Q: The target is a DUF4142 domain-containing protein from Cytophagales, possibly a single domain of it: MKKLKLLLMLTAGMFVAVSCNDDDDDNVGTMVPEADRMFVTNAADGGMFEVKAGEMAVAKGDTAGTGMVMGSDTMSIKSFGQMMITDHTKANNELKGIADPKKVEIPATLSAVKQKMLDSLNTASGAAFNMMYVRMMVASHKETVSLFEKQSNTGQDAELKSWASQKLPTLRHHLEMAEMMHDKM

The starting design is a 70-residue minibinder: MSEEEKAEILRERLIRAIKEYMEENPDADEIDRKFLKILLKLLESDPGPGAINFVEQFLKDFLEEKKKEA

Computed backbone of the complex, before any changes:
């Protein structure tokens, strides 16, 4: 199928290679290694995205469109959004508590890509909002789980490595819930 | 080829893929069509390499989802 050929070609790893800083990685980083600093930046960006998207879900998520109620064996868009706000705000604060003493900068604003995704999400309403939100949560949590797995396995800073490992069960649970919500839609 | 040129080629291919999917699937679910139109609008705003790569991931997941349903 033409769509599958195009998708296969688009998975070329050249964009992944751009994520590596190839030029002067041997600077005298006597504090936190560059890879660990990149983890902090990417984890903070993802966490801010999850909180802001969750705020949209609380505000715009339509319980009528899902048919789900709080307190059953199902999850509503609004209640999932609240969970994202709660859990990721806590995680963001924990990360800040680790990064600040190490003098590792946390971005003050979302990356351009995450902001554009939020802007796009905000254009949707009703059942379309619910589906777009859930698809974004699945994709974002796959990305975050992969990021935290890499840090947990290969991180050099012991505290950031341990923290990434500690957060993985919760992040995997979030992904599982998002996938279950997606499957019921 | 520069990174900017590679990103532009990717953007154009993603735009084409979405449009072809919608042409080939005129009876696609309305929510799916809305999702694809949101991705298309994002790509058409010339969003830069990072956003283009993120849209690629969404489209890949979407197509795999539809392949499983077939």
């Amino acid at each position: 199928m033409k769509k599958l050929k195009l998708l296969l070609m688009l998975t070329a790893g050249m964009f992944v290679a751009v994520s590596c800083n190839d030029d002067d990685d041997d600077n005298v980083g006597t504090m936190v290694p560059e890879a660990d600093r990149m983890f902090v930046t990417n984890a903070a960006d993802g966490g801010m995205f999850e909180v802001k998207a969750g705020e949209m879900a609380v505000a715009k998520g339509d319980t009528a469109g899902t048919g789900m109620v709080m307190g059953s064996d199902t999850m509503s868009i609004k209640s999932f959004g609240q969970m994202m706000i709660t859990d990721h705000t806590k995680a963001n604060n924990e990360l800040k508590g680790i990064a600040d003493p190490k003098k590792v900068e946390i971005p003050a604003t979302l990356s351009a890509v995450k902001q554009k995704m939020l802007d796009s999400l905000n254009t949707a309403s009703g059942a379309a909002f619910n589906m777009m939100y859930v698809r974004m949560m699945v994709a974002s949590h796959k990305e975050t789980v992969s990021l935290f797995e890499k840090q947990s396995n290969t991180g050099q800073d012991a505290e950031l490595k341990s923290w990434a490992s500690q957060k993985l069960p919760t992040l995997r649970h979030h992904l599982e819930m998002a996938e279950m919500m997606h499957d019921k839609m | 080829m520069s990174e900017e040129e590679k990103a532009e080629i990717l953007r154009e291919r993603l735009i084409r893929a979405i449009k072809e999917y919608m042409e080939e699937n005129p009876d696609a679910d309305e929510i799916d069509r809305k999702f694809l139109k949101i991705l298309l609008k994002l790509l058409e705003s010339d969003p830069g390499p990072g956003a283009i790569n993120f849209v690629e991931q969404f489209l890949k997941d979407f197509l795999e989802e539809k392949k499983k349903e077939a």

How does it sit?

A: Its second and third helices lie against a mostly helical target surface. The binder's Ile31, Ile38, Phe54 and Phe58 cover a patch that includes the target's Met117, Met131, Met132 and Met136. The target's Arg135 meets the binder's Phe35 and Phe62 and forms salt bridges with its Asp32 and Glu65. All structures and binding effects here are computed predictions rather than measurements.

Q: Lys6, in the binder's first helix, has no lasting target contact. What does Lys6Arg do?

A: Predicted binding is unchanged. Arginine keeps the positive charge and makes no steady contact either, so the start remains the running best.

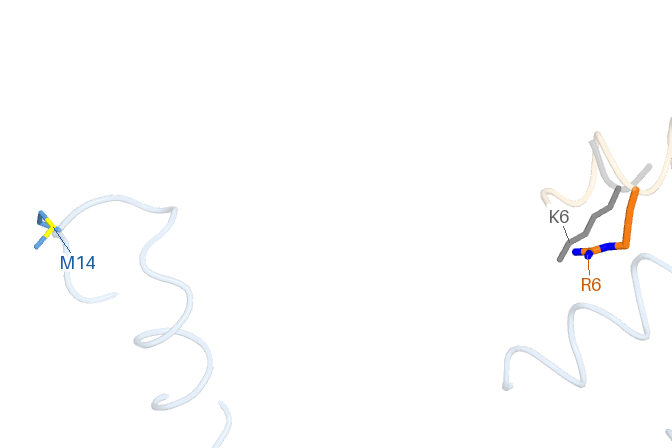
Lys6Arg is shown with the target's Met14, with the old side chain gray, the new one orange and target residues blue. In every panel, a dashed line is a polar contact in that particular model; a bond that most other predictions lack is treated as absent in the text.

Q: What about Leu14Glu/Phe54His? The binder's Leu14 is off the interface, while Phe54 rests against the target's Lys114, Met117 and Glu143.

A: This design scores below the start, with no reliable binding pose. Histidine may offer too little nonpolar surface, or a charge at position 14 may unsettle the binder's fold. Neither mutation is kept.

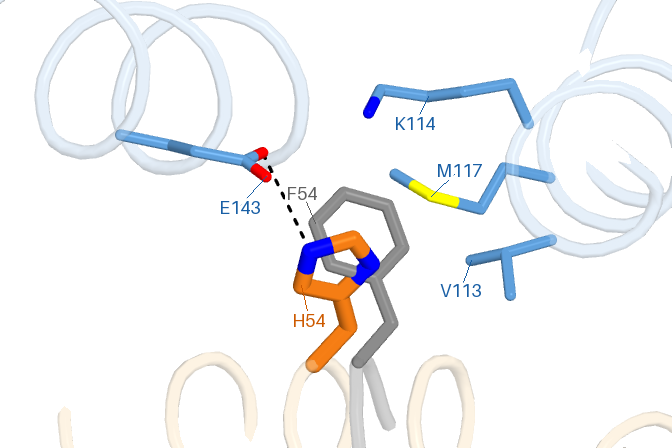
Phe54His is shown with the target's Val113, Lys114, Met117 and Glu143.

Q: Phe35 lies against the target's Arg135, and Asp61 grazes its Ala139 and Lys142. How does Phe35Val/Asp61Lys fare?

A: It is predicted to impair binding severely, and its placement is uncertain. Valine removes a ring from beside the arginine, and lysine brings a like charge toward the target's Lys142. Either could be responsible, and both are dropped.

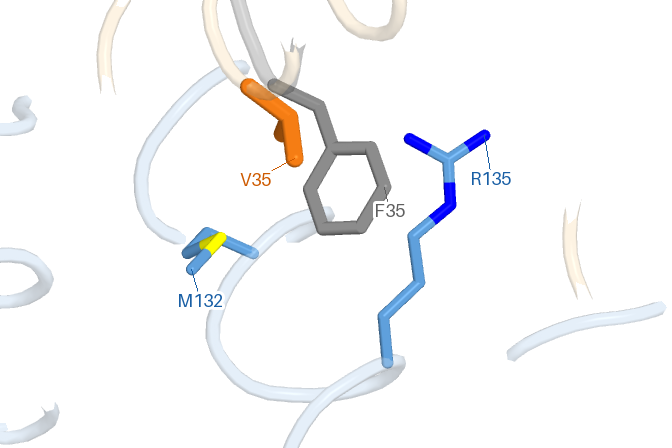
Phe35Val, laid onto the earlier pose, is shown with the target's Met132 and Arg135.

Q: Gly50 and Gln57, in the binder's third helix, make no steady target contacts. What happens with Gly50Tyr/Gln57Ile?

A: Predicted binding is greatly improved, and this becomes the running best. Tyr50 hydrogen-bonds to the target's Asp45 and Lys114 and leans on Ser111 and Val113, while Ile57 meets the target's Ala139, Lys142 and Glu143. As the pose shifts, the binder's Lys34 gains a hydrogen bond to the target's Thr123, Leu42 reaches its Val113, and Phe54 leaves its Met117. Recruiting two idle positions probably explains the gain, though their shares are unknown.

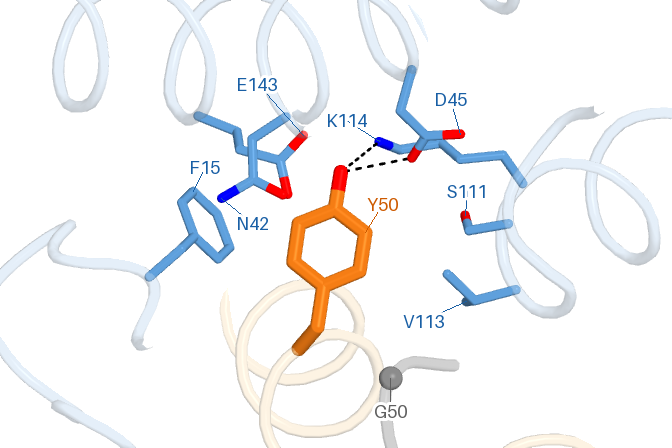
Gly50Tyr is shown with the target's Phe15, Asn42, Asp45, Ser111, Val113, Lys114 and Glu143.

Q: And Ser45Glu/Phe58Tyr? The binder's loop residue Ser45 brushes the target's Lys116, and Phe58 sits on its Met117, Met136 and Ala139.

A: It scores far below the running best and is set aside. Yet in the shifted pose, Glu45 forms a salt bridge with the target's Lys116, and Tyr58 keeps the old contacts while hydrogen-bonding to the backbone of Met136. The contacts do not explain the loss, although burying a hydroxyl among methionines may be costly.

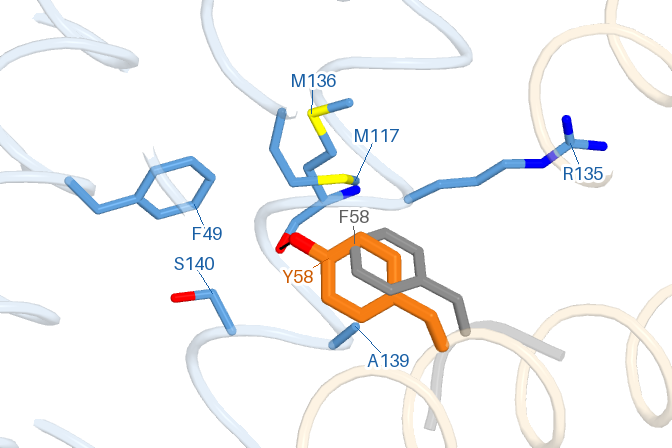
Phe58Tyr is shown with the target's Phe49, Met117, Arg135, Met136, Ala139 and Ser140.

Q: Glu3 is away from the interface, and Ile38 touches the target's Met117, Ser120 and Met132. What comes of Glu3Leu/Ile38Ala?

A: The pair is predicted to be strongly deleterious and is not kept. Leu3 makes no steady contact, and Ala38 only skims the target's Ser120. The binder shifts and picks up hydrogen bonds elsewhere, but these apparently cannot make up for the lost nonpolar bulk.

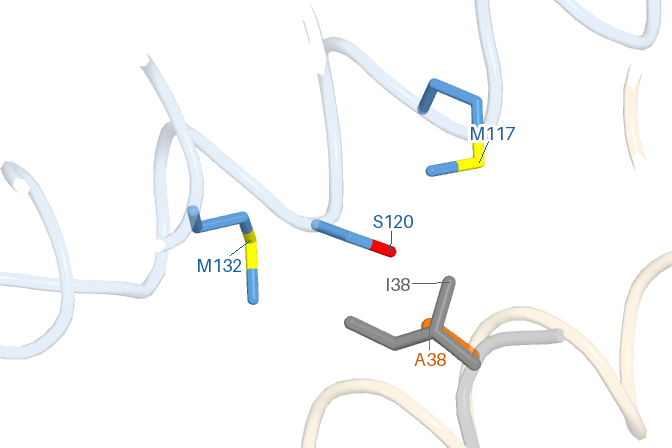
Ile38Ala is shown with the target's Met117, Ser120 and Met132.

Q: How about Ser45Tyr/Phe62Asp, with Ser45 at the edge of the target's Lys116 and Phe62 against its Arg135?

A: Predicted binding is sharply reduced, with no dependable pose, so both are discarded. Aspartate could in principle pair with arginine, but it gives up the ring's broad surface. Tyrosine might also crowd the binder's loop.

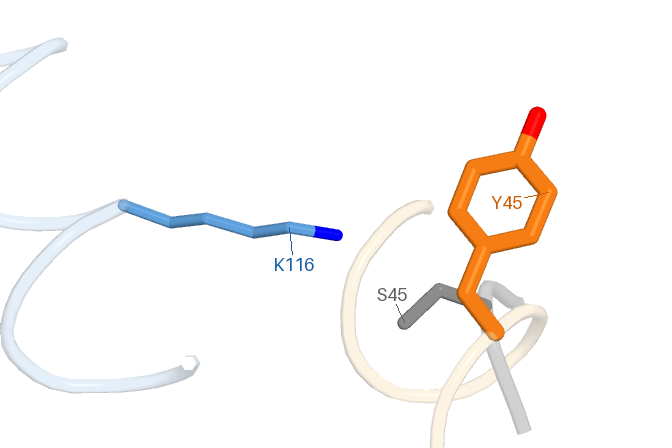
Ser45Tyr, laid onto the earlier pose, is shown with the target's Lys116.

Q: In the second helix, Ile31 contacts the target's Ala127, Ala128 and Met131, and Phe35 contacts its Arg135. What does Ile31Val/Phe35Tyr do?

A: It is predicted to improve binding and becomes the running best. Val31 keeps the target's Ala128 and Met131, and Tyr35 keeps a ring on Arg135. The pose shifts, and Ile38 loses the target's Met132. With no added contact to explain the gain, the helix may simply seat better.

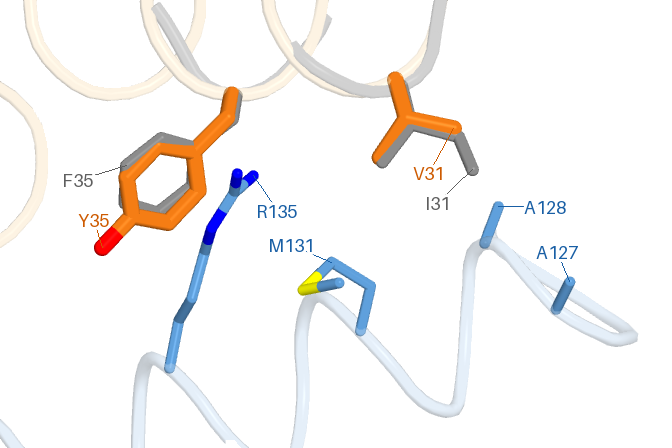
Ile31Val/Phe35Tyr is shown with the target's Ala127, Ala128, Met131 and Arg135.

Q: Leu39 only just reaches the target's Met117, while Phe58 covers its Met117, Met136 and Ala139. What about Leu39Tyr/Phe58Tyr?

A: This scores well below the running best, lacks a trustworthy pose and is dropped. Both designs with Tyr58 do badly, suggesting that this nonpolar pocket prefers phenylalanine, though each carries a second mutation.

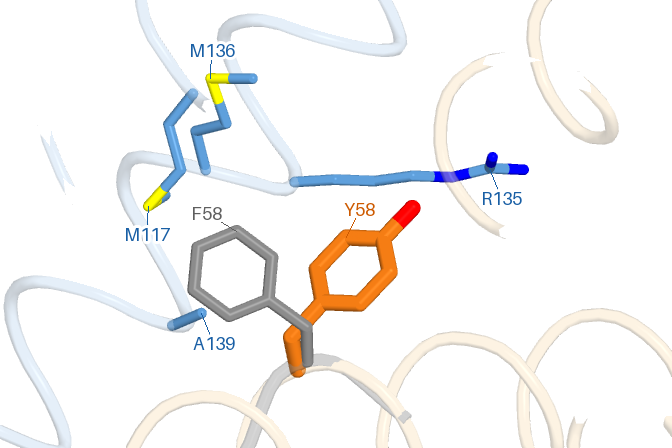
Phe58Tyr is shown with the target's Met117, Arg135, Met136 and Ala139.

Q: Asp32 forms a salt bridge with the target's Arg135, and Leu42 lies on its Val113, Lys116 and Met117. How does Asp32Tyr/Leu42Glu compare?

A: It is predicted to impair binding greatly, so the running best stands. Tyr32 touches the target's Met131, Met132 and Arg135 without the salt bridge. Glu42 gains one with the target's Lys116 but loses Met117. The binder's Tyr35 also leaves the arginine for the target's Ser120 and Leu121. The new charge pair seems a poor trade for the disruption around the arginine and the lost nonpolar contact.

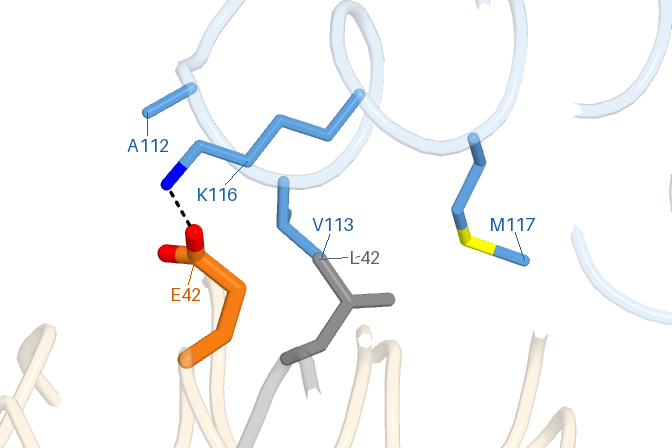
Leu42Glu is shown with the target's Ala112, Val113, Lys116 and Met117.

Q: What happens with Val31Pro/Asp32Ser, given that Val31 touches the target's Ala128 and Met131 and Asp32 pairs with its Arg135?

A: Predicted binding is much reduced, no clear pose emerges, and neither mutation stays. Serine cannot form the salt bridge, and proline may alter the start of the helix.

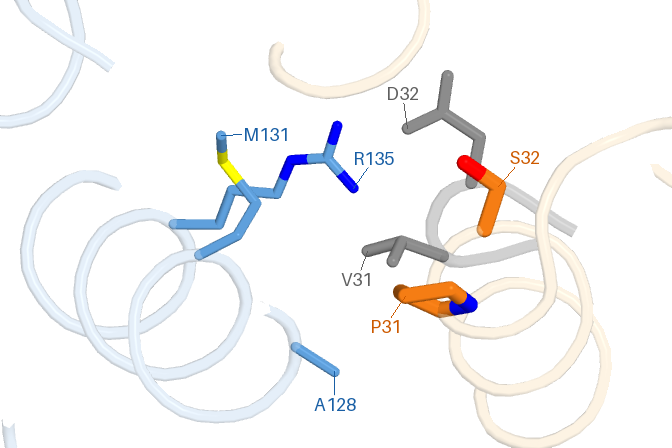
Val31Pro/Asp32Ser is shown with the target's Ala128, Met131 and Arg135.

Q: Asp61 now has a salt bridge to the target's Lys142, and Leu39 still grazes its Met117. What does Leu39Ala/Asp61Asn do?

A: The combination is predicted to be highly deleterious and is left behind. Asn61 keeps a hydrogen bond to the target's Lys142 but lacks the charge, and Ala39 loses touch. Tyr50 also slips off the target's Val113, and Phe58 off its Met136. The missing charge may matter, as may the leucine's support of the binder's helices.

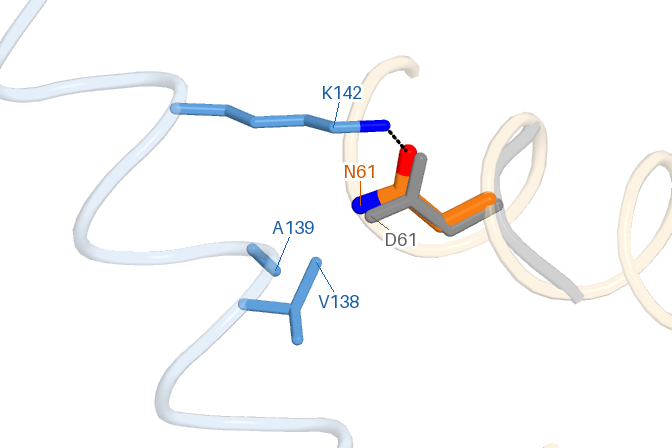
Asp61Asn is shown with the target's Val138, Ala139 and Lys142.

Q: Phe54 currently contacts the target's Val113, Lys114, Met117 and Glu143. What is the effect of Phe54Thr?

A: It scores above the running best and takes its place. Thr54 still touches the target's Val113, Met117 and Glu143, and adds a hydrogen bond to that glutamate. Tyr35 gains the target's Met132, Phe58 its Ser140 and Asp61 its Ala139, although Ile57 loses that alanine. Threonine's compact mix of methyl and hydroxyl probably suits this partly polar spot and lets its neighbors settle.

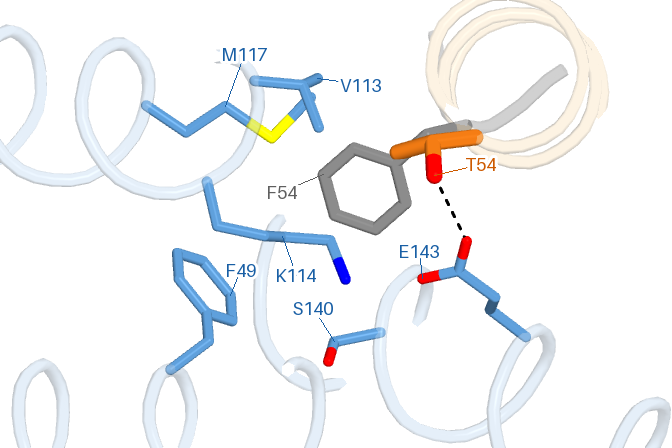
Phe54Thr is shown with the target's Phe49, Val113, Lys114, Met117, Ser140 and Glu143.

Q: Ala51 rests on the target's Val113. What about Ala51Ser?

A: The mutation is predicted to be neutral. Serine makes the same contact, and its hydroxyl finds no target partner, so alanine stays.

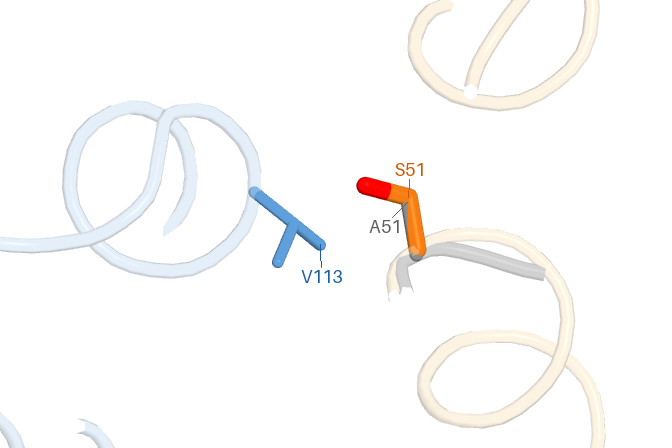
Ala51Ser is shown with the target's Val113.

Q: Thr54 hydrogen-bonds to the target's Glu143 and touches its Val113 and Met117, while Phe62 lies on its Arg135. How does Thr54Gln/Phe62Ile fare?

A: It scores far below the running best, with an unresolved pose, and is not kept. Glutamine may be too long for the space threonine fills, and isoleucine offers the arginine no flat ring. The two effects cannot be separated.

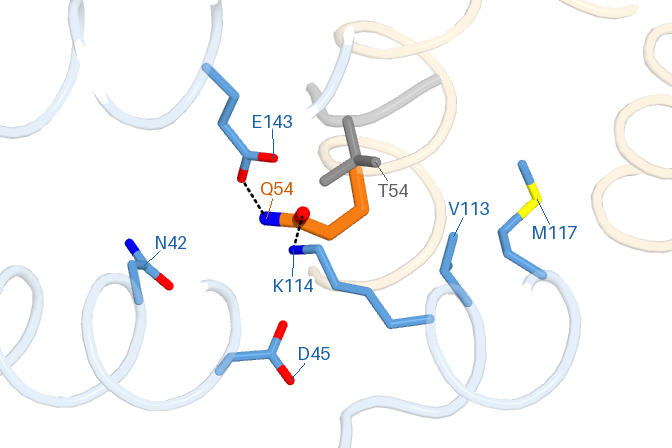
Thr54Gln is shown with the target's Asn42, Asp45, Val113, Lys114, Met117 and Glu143.

Q: Lys34 hydrogen-bonds to the target's Thr123 and touches its Met132, and Leu42 contacts its Val113, Lys116 and Met117. What comes of Lys34Ile/Leu42Val?

A: Predicted binding is essentially unchanged, as is the running best. Ile34 keeps the target's Met132 without the hydrogen bond, and Val42 keeps its Val113 and Lys116. The pose shifts so that Ile38 takes over the target's Met117, which may offset the losses.

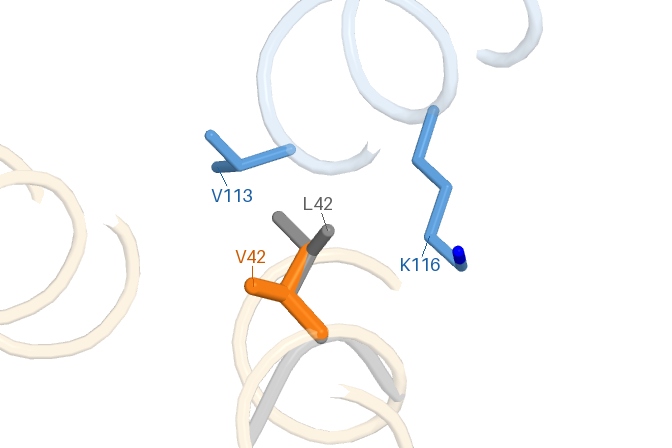
Leu42Val, with the old binder laid onto the new pose, is shown with the target's Val113 and Lys116.

Q: And Asp32Trp/Ile38Asp? Asp32 pairs with the target's Arg135, and Ile38 sits against its Ser120.

A: This is predicted to impair binding heavily and yields no convincing pose, so it is dropped. Tryptophan removes the salt bridge, and aspartate puts a charge near the target's methionines. Either could account for the loss.

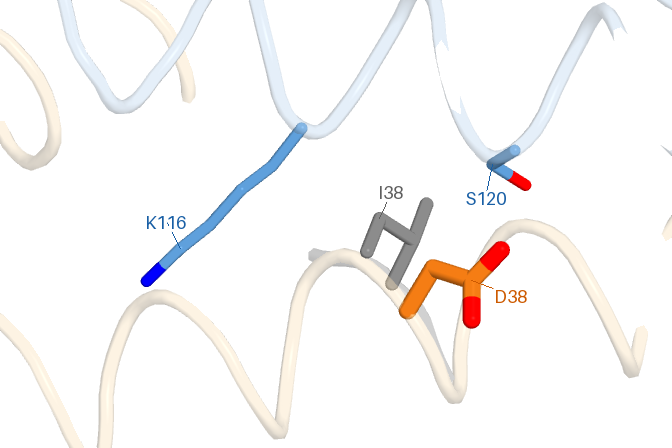
Ile38Asp, laid onto the earlier pose, is shown with the target's Lys116 and Ser120.

Q: Val31 meets the target's Ala128 and Met131, next to Asp32's salt bridge with the target's Arg135. What does Val31Ile/Asp32Pro do?

A: Predicted binding is greatly reduced, and the running best holds. Neither new residue keeps a steady contact, though the binder's Ser45 gains a hydrogen bond to the target's Lys116. Isoleucine makes contacts at position 31 in earlier designs, so proline is the likelier cause, removing the charge and perhaps distorting the helix.

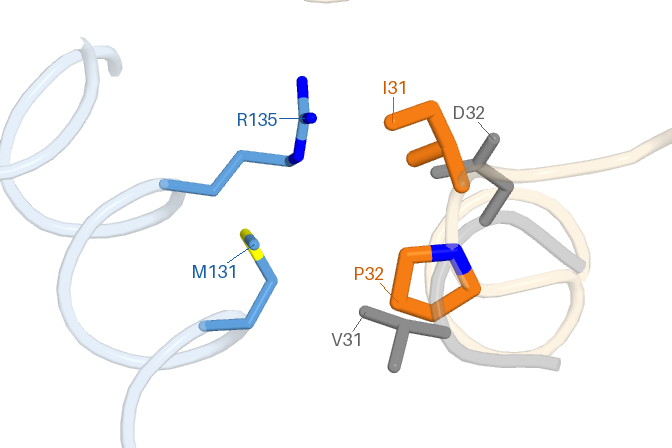
Val31Ile/Asp32Pro, with the old binder laid onto the new pose, is shown with the target's Met131 and Arg135.

Q: Which design is best overall?

A: The one carrying Ile31Val/Phe35Tyr/Gly50Tyr/Phe54Thr/Gln57Ile, which has a confidently modelled interface and scores far above the start: MSEEEKAEILRERLIRAIKEYMEENPDADEVDRKYLKILLKLLESDPGPYAINTVEIFLKDFLEEKKKEA

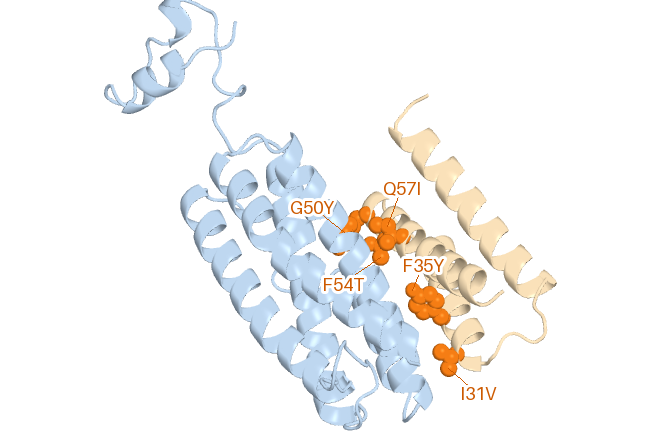
The final complex is shown with the target pale blue, the binder pale orange and the side chains that differ from the start as orange spheres.

Q: What does this target want from a binder?

A: The predictions favor nonpolar side chains at binder positions 31, 38, 42 and 58, along the target's methionine-rich patch, with phenylalanine at 58. Around the target's Arg135 they favor rings at binder positions 35 and 62 and aspartate at 32, with Glu65 supplying a second salt bridge. Near its Lys142 they favor an acidic binder residue at 61.

The largest predicted gain comes from adding Tyr50 and Ile57 together, extending the binder's reach toward the target's Asp45, Lys114 and Glu143. Between them, position 54 does best with a compact threonine, the only gain traced to a single mutation. The binder tolerates Lys6Arg, Ala51Ser and Lys34Ile/Leu42Val.

The predictions argue against replacing the binder's Asp32, Leu39 or Asp61, removing its rings beside the arginine, shrinking Ile38, charging positions 38 or 42, enlarging Ser45, or adding a hydroxyl at 58. These warnings all come from paired mutations, so each is tentative on its own.